# Designing a nanobody against RNA polymerase subunit epsilon

How can a binder cover exposed hydrophobic side chains when charged ones lie right beside them? This site on the DNA-directed RNA polymerase subunit epsilon of *Pediococcus* posed that problem. Its strands placed phenylalanine and leucine among glutamates, which are costly to take out of water without a polar partner.

Target sequence: MIFKVLFQTAAESTPKRETTESIYLEAPTKEDAIQLVEDNTDYNIEFVEPLEGKSLEYEQQSVNYKLTKF

Starting nanobody: EVQVVESGGGLVQPGGSLRLSCAASGFEFNSVDLSVAWYRQAPGNQHERVAIIFSEGGTLYRDSVKGRFTISRDNAKNTGYLQMNSLKSEDTAVYYCATILAPHSELSQIYHYWGQGTQVTVSS

Predicted structure:
């Protein structure tokens, strides 16, 4: 299952929309996706959403779509 | 209008406990997918995330508070909580609650709603 993970870097600034970043990764569950990011990054995860069907197809058409492998 | 209000701060001795509350209004926790997070800031320092609870109940904690702090939420009351036990002087800070929402149609459109903060002072 593909997840979109929204996060802040471990930055010294107040978290806000303009500093929010996203990655895409494959995991069996949301809990596994969260653990993968926690084990491999210092990111402050703010939101995790599963992508399926039309939403996944839409995101995959972006020139910036890239599946992150750890 | 969306409002977030923190409460429950105060002065305690080392080893003491406090329970912070984060009351939200202007939307209902049950009607949106959201995260509730607690941040803190000591004078002269940057904000740091203390804990976050996701809509499905999953939690993450800053390493320095694991085992001492517990984040929770009561969706029916639109309220998040931070139970702080075994407090140390290093925990002295203003604590801020953030509600973090992504609108249904686009995840890159994320909103942060912050409260004004509540002071926690741990001093002997």
């Amino acid at each position: 299952m593909i997840f979109k993970v929204l996060f802040q870097t471990a930055a010294e600034s107040t978290p806000k929309r303009e500093t929010t970043e996203s990655i895409y990764l494959e995991a069996p569950t949301k809990e596994d996706a969260i653990q993968l990011v926690e084990d491999n990054t210092d990111y402050n995860i703010e939101f995790v959403e599963p992508l399926e069907g039309k939403s996944l197809e839409y995101e995959q058409q972006s020139v910036n779509y890239k599946l992150t492998k750890f | 209008e969306v409002q977030v209000v923190e409460s429950g701060g105060g002065l305690v001795q080392p080893g003491g406990s406090l329970r912070l509350s984060c009351a939200a209004s202007g939307f209902e926790f049950n009607s949106v997918d959201l995260s509730v997070a607690w941040y803190r800031q000591a004078p002269g320092n940057q904000h740091e995330r203390v804990a976050i609870i996701f809509s499905e109940g999953g939690t993450l904690y800053r390493d320095s508070v694991k085992g001492r702090f517990t984040i929770s939420r009561d969706n029916a009351k639109n309220t998040g909580y931070l139970q702080m036990n075994s407090l140390k002087s290093e925990d002295t800070a203003v604590y801020y609650c953030a509600t973090i929402l992504a609108p249904h149609s686009e995840l890159s459109q994320i909103y942060h709603y912050w409260g004004q903060g509540t002071q926690v002072t741990v001093s002997s």

Residues are numbered sequentially along each chain, not by an antibody scheme. All structures and binding effects came from computation rather than measurement.

At the start, binder Ser35, Ile52, Ile100 and His112 surrounded target Glu46, while binder Asp33, Ala102 and Leu107 met target Phe47. The binder's framework residues Tyr39 and Trp114 rested against target Pro15.

## Design 1: Y111T

With Y111T, predicted affinity was higher. In the binder's CDR3, Tyr111 had only grazed target Arg17, and threonine made no lasting contact. Binder Trp114, however, gained a hydrogen bond to the backbone of target Pro15, suggesting an indirect benefit. The change was kept.

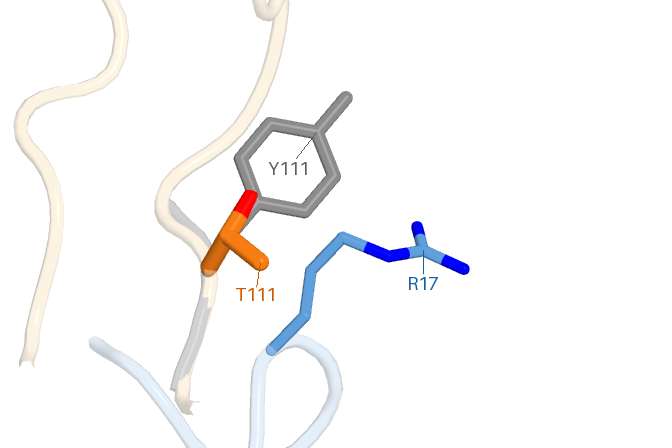
Y111T near target Arg17, with the old side chain gray, the new one orange and target residues blue. Here and below, any dashes link polar atoms that lie close in one sampled model; the text counts only contacts that most of the models share.

## Design 2: F54Y+I100P

F54Y+I100P gave a poorer predicted binder than the best design so far. Binder Tyr54 retained phenylalanine's contacts with target Ile34, Ile45 and Glu46. Binder Pro100 kept target Glu46 and added Phe47, which binder Ala102 lost. These contacts did not clearly explain the decline, and the pair was dropped.

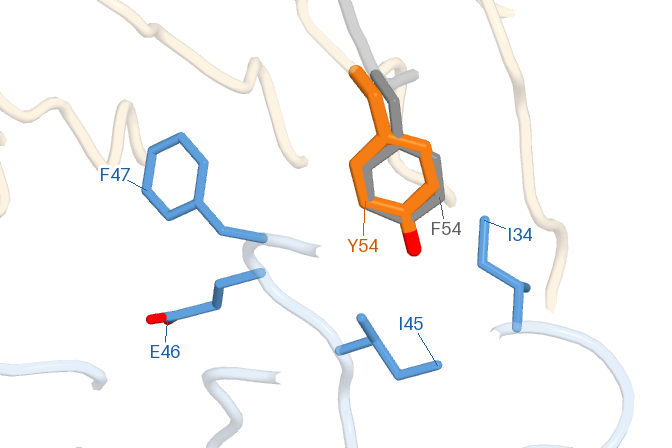
F54Y beside target Ile34, Ile45, Glu46 and Phe47.

## Design 3: D33S+I100R

D33S+I100R was predicted to diminish binding. Binder Ser33 stayed on target Phe47 and reached Glu49. Where binder Ile100 had simply leaned on target Glu46, arginine formed a salt bridge, plus a hydrogen bond to target Thr20. But the nanobody shifted, separating its Ala102 from target Phe47 and its His112 from target Lys16. That rearrangement may have outweighed the new bonds, and neither change was kept.

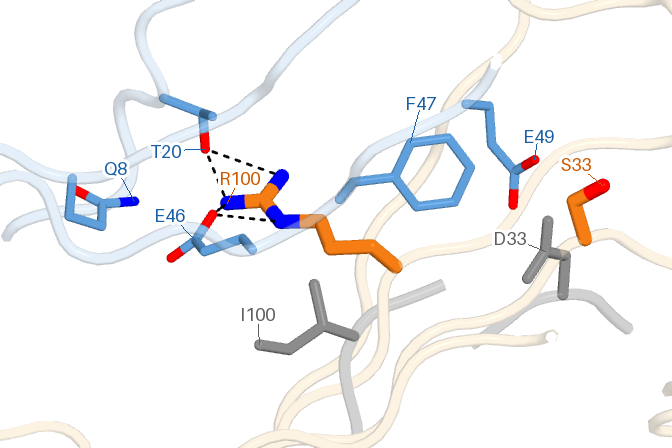
D33S+I100R with target Thr20, Glu46, Phe47 and Glu49.

## Design 4: H112L

Predicted affinity was lower with H112L. Binder His112 had lain against target Pro15, Lys16 and Glu46, hydrogen-bonding to the glutamate. Leucine, whose side chain cannot form that bond, retained only the proline contact, and binder Trp114 lost its hydrogen bond too. Both polar losses plausibly mattered, and histidine stayed.

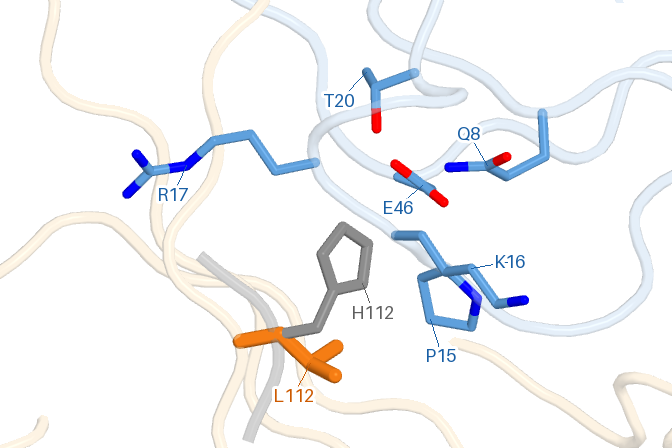
H112L near target Pro15, Lys16 and Glu46.

## Design 5: I100K+I110F

The I100K+I110F design was expected to be a much weaker binder and was discarded. Binder Ile100 had touched target Glu46, and binder Ile110 had covered target Leu6 and Thr20. No reliable binding arrangement emerged for the variant, so neither the added charge nor the added bulk could be singled out.

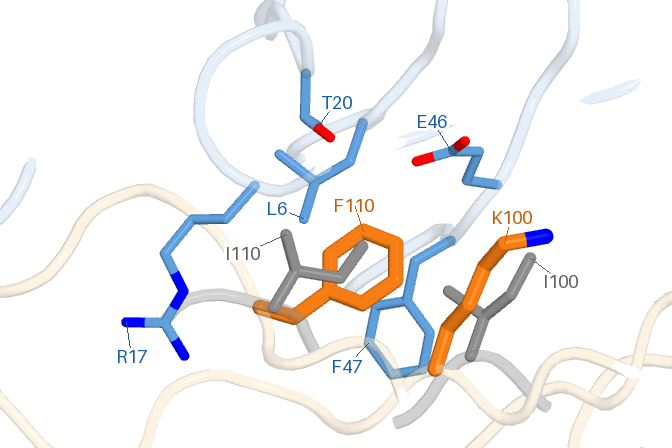
I100K+I110F with target Leu6, Thr20, Glu46 and Phe47.

## Design 6: H104Y

H104Y left predicted affinity about the same. Neither histidine nor tyrosine at this binder CDR3 position held steadily to the target, which probably explained the tolerance. The change was not adopted.

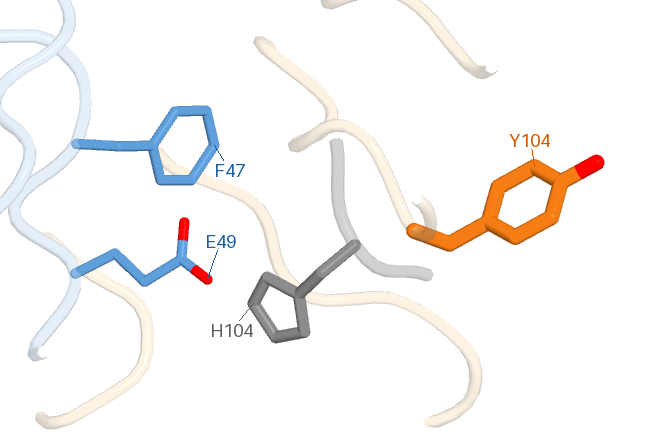
H104Y with target Phe47 and Glu49.

## Design 7: I52P+L60H

I52P+L60H was predicted to diminish binding sharply. In the binder's CDR2, Pro52 gave up isoleucine's contact with target Glu46. Binder Leu60 had spanned target Ile34, Glu38 and Ile45, whereas histidine met only Glu38, with a hydrogen bond. Lost hydrophobic cover, or backbone strain from proline, could have been responsible. Both changes were dropped.

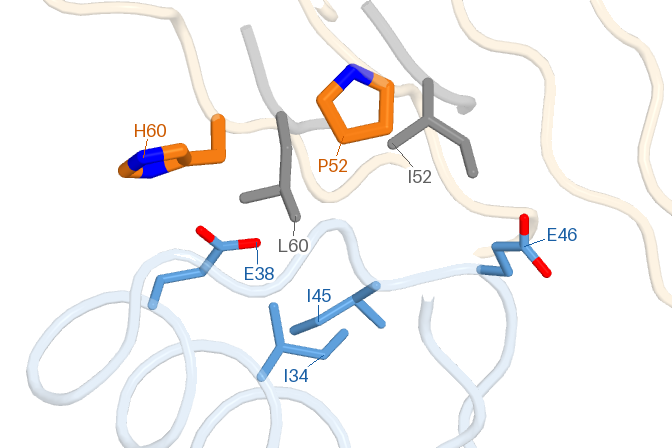
I52P+L60H with target Ile34, Glu38, Ile45 and Glu46.

## Design 8: I52E

With I52E, predicted affinity was far lower. Binder Ile52 had sat against target Glu46, and the variant could not be placed with confidence. Repulsion between neighboring carboxylates was a likely cause, along with the loss of nonpolar surface. Isoleucine stayed.

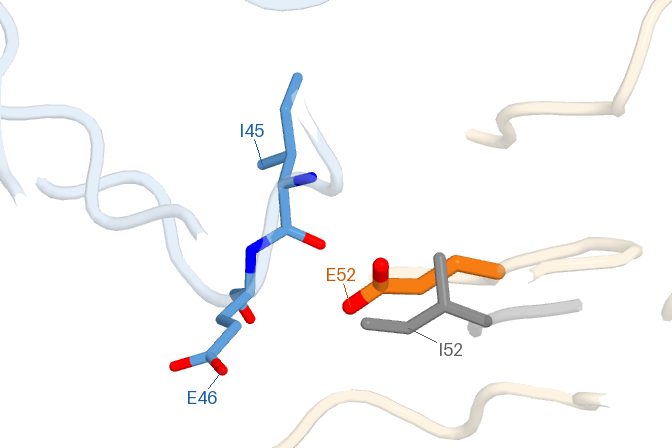
I52E beside target Ile45 and Glu46.

## Design 9: F54R+A102S

F54R+A102S produced a much poorer predicted binder and was set aside. Binder Phe54 had covered target Ile34, Ile45 and Glu46, and binder Ala102 had met target Phe47. The nanobody now docked differently: its Arg54 hydrogen-bonded to the backbone of target Thr9, Ala10 and Asp42, and its Ser102 merely brushed that aspartate. Making both positions polar apparently undermined the original fit.

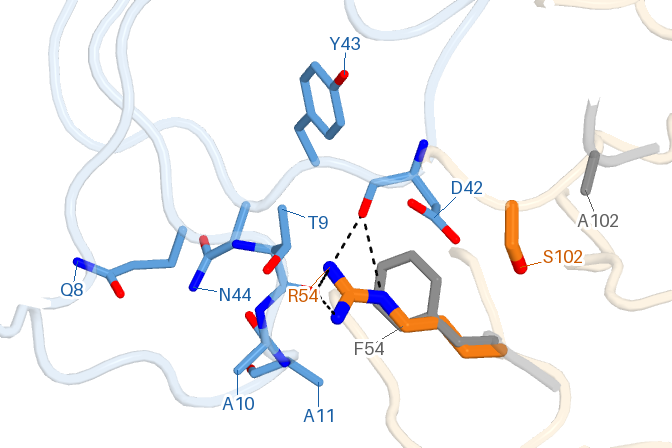
F54R+A102S near target Thr9, Ala10 and Asp42, with the old binder laid onto the new pose.

## Design 10: V32Y+A102L

V32Y+A102L was predicted to boost binding. Binder position 32 made no steady contact before or after. Binder Leu102 preserved alanine's contact with target Phe47 and extended to target Leu6. Fuller cover of this hydrophobic patch was a plausible reason, although the changes were not tested separately. Both entered the best design so far.

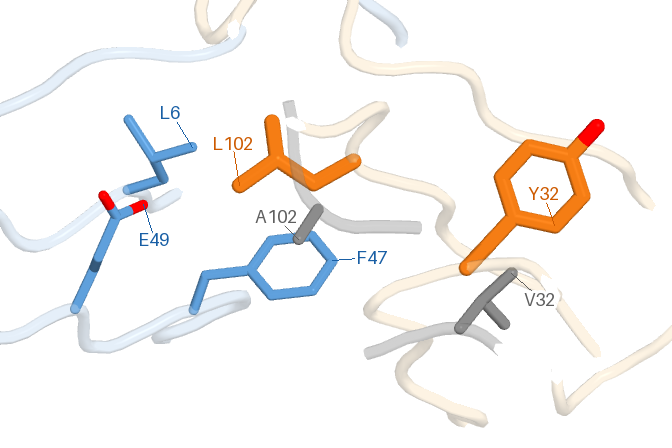
V32Y+A102L with target Leu6, Phe47 and Glu49.

## Design 11: D33I

Predicted affinity was far lower after D33I. In the binder's CDR1, Asp33 had rested on target Phe47, but isoleucine found no stable partner. Binder Leu102 also lost target Leu6 and Phe47. Aspartate may have helped position the binder's loops in a way that a branched hydrophobic residue could not, and it was retained.

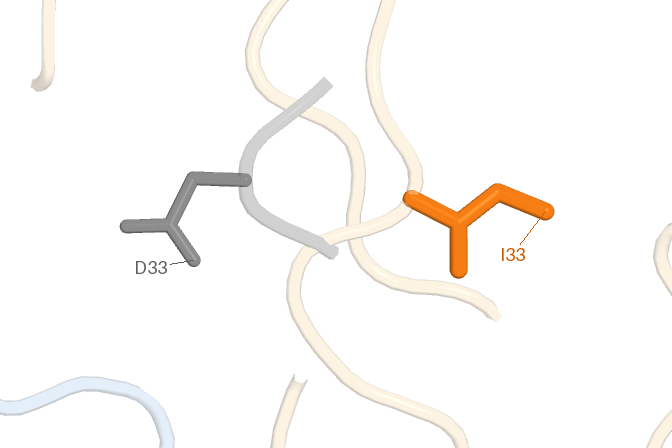
D33I with the old binder laid onto the new pose and no target residue close enough to draw.

## Design 12: I110L+H112Y

The I110L+H112Y design was expected to be a weaker binder. Binder Ile110 had touched target Arg17, Thr20 and Phe47; leucine added target Leu6 and Glu46 and met Arg17 through a backbone hydrogen bond. Binder Tyr112 kept histidine's bond to target Glu46 and added one to Gln8, but left Lys16. Binder Ile100 lost its glutamate contact and binder Trp114 its hydrogen bond, perhaps outweighing those gains. The pair was dropped.

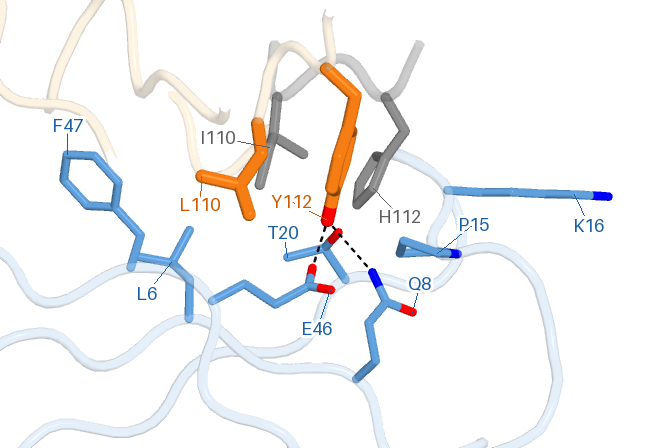
I110L+H112Y among target Leu6, Gln8, Pro15, Thr20 and Glu46.

## Design 13: I52R+H112W

I52R+H112W gave a far poorer predicted binder and was not kept. Binder Ile52 and His112 had both contacted target Glu46, and their replacement yielded no trustworthy complex. The larger side chains may have crowded the glutamate despite arginine's complementary charge.

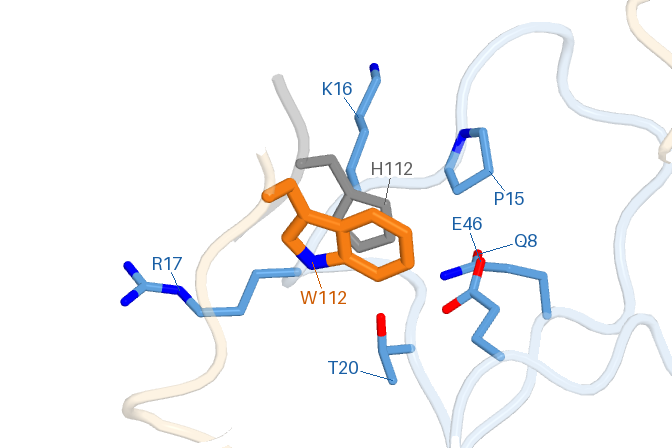
H112W near target Pro15, Lys16 and Glu46.

## Design 14: H112Y

Alone, H112Y was predicted to diminish binding greatly. Binder Tyr112 hydrogen-bonded to target Gln8, Thr20 and Glu46 but lost histidine's contact with target Pro15. As with H112L, binder Trp114 lost its bond to that proline's backbone. Histidine, which was retained, seemed to satisfy the glutamate without disturbing this neighbor. The milder decline in Design 12 suggested that I110L had partly compensated.

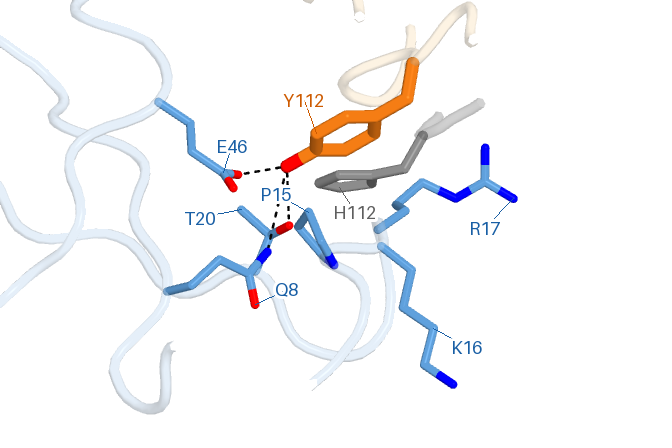
H112Y with target Gln8, Pro15, Thr20 and Glu46.

## Design 15: L102V

L102V made little difference to predicted affinity. Binder Val102 held target Phe47 but no longer reached target Leu6. Binder Leu107 took up that contact, possibly making up the loss. The best design so far kept leucine.

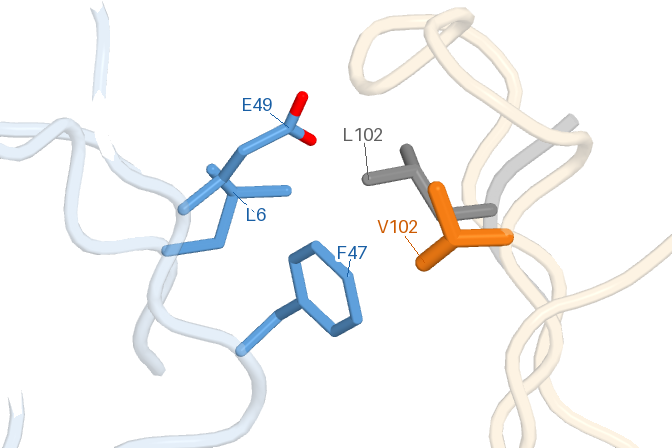
L102V beside target Leu6, Phe47 and Glu49.

## Design 16: S105G+L107I

With S105G+L107I, the nanobody was expected to be a stronger binder. Its Leu107 had only skimmed target Lys4, Leu6, Glu49 and Glu59, whereas isoleucine settled onto Leu6. Binder position 105 had no persistent contact either way. Firmer hydrophobic packing, glycine's backbone freedom or both could have helped, and both changes were carried forward.

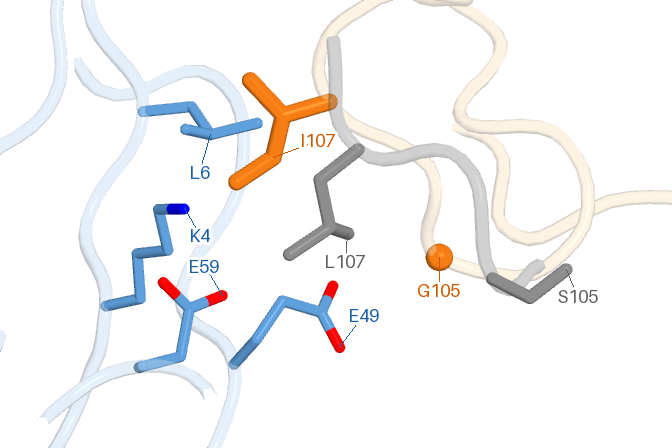
S105G+L107I with target Lys4, Leu6, Glu49 and Glu59.

## Design 17: E56Q+I107Y

Predicted affinity was essentially unchanged by E56Q+I107Y. Binder Gln56 lost glutamate's salt bridge to target Lys30, while binder Tyr107 traded target Leu6 for Lys4, Glu49 and Leu51. The effects may have been small or may have cancelled. Neither change was adopted.

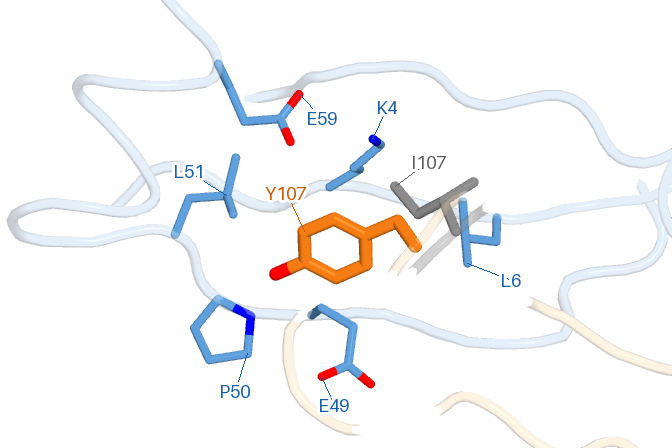
I107Y near target Lys4, Leu6, Glu49 and Leu51.

## What the target wants from a binder

Design 16 was the best overall, combining V32Y+A102L+S105G+L107I+Y111T. Its predicted affinity was far higher than that of the start, and its interface was modelled with confidence.

Final nanobody: EVQVVESGGGLVQPGGSLRLSCAASGFEFNSYDLSVAWYRQAPGNQHERVAIIFSEGGTLYRDSVKGRFTISRDNAKNTGYLQMNSLKSEDTAVYYCATILLPHGEISQITHYWGQGTQVTVSS

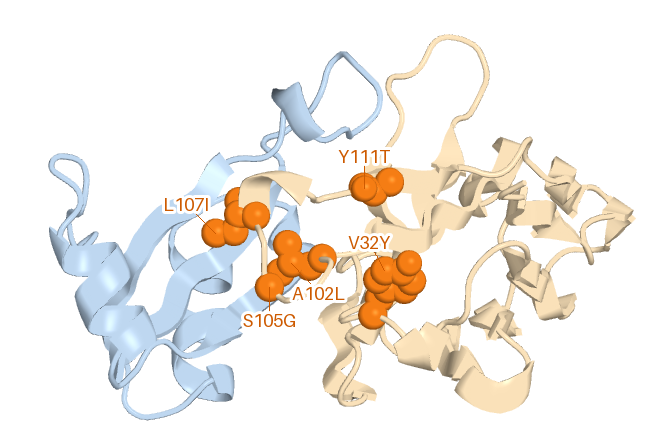
The final complex, with the target pale blue, the binder pale orange and side chains that differ from the start as orange spheres.

The predictions favored surrounding target Glu46 with the binder's nonpolar Ile52, Phe54 and Ile100, with binder His112 as its hydrogen-bond partner. Over target Leu6 and Phe47, they favored aliphatic side chains at binder positions 102, 107 and 110, although Tyr107 was tolerated alongside E56Q. At binder position 33, they strongly preferred aspartate to isoleucine.

Around this center, binder Leu60 covered target Ile34 and Ile45, while binder Ser35, Arg49 and Trp114, none of them varied, hydrogen-bonded to the target's backbone.

The predictions argued against replacing binder His112 or putting an acid at binder position 52. Paired changes that placed positive charge at binder positions 52, 54 or 100, or proline at 52 or 100, also fared poorly. Extra hydrogen bonds and salt bridges did not raise predicted affinity when the surrounding fit was disturbed.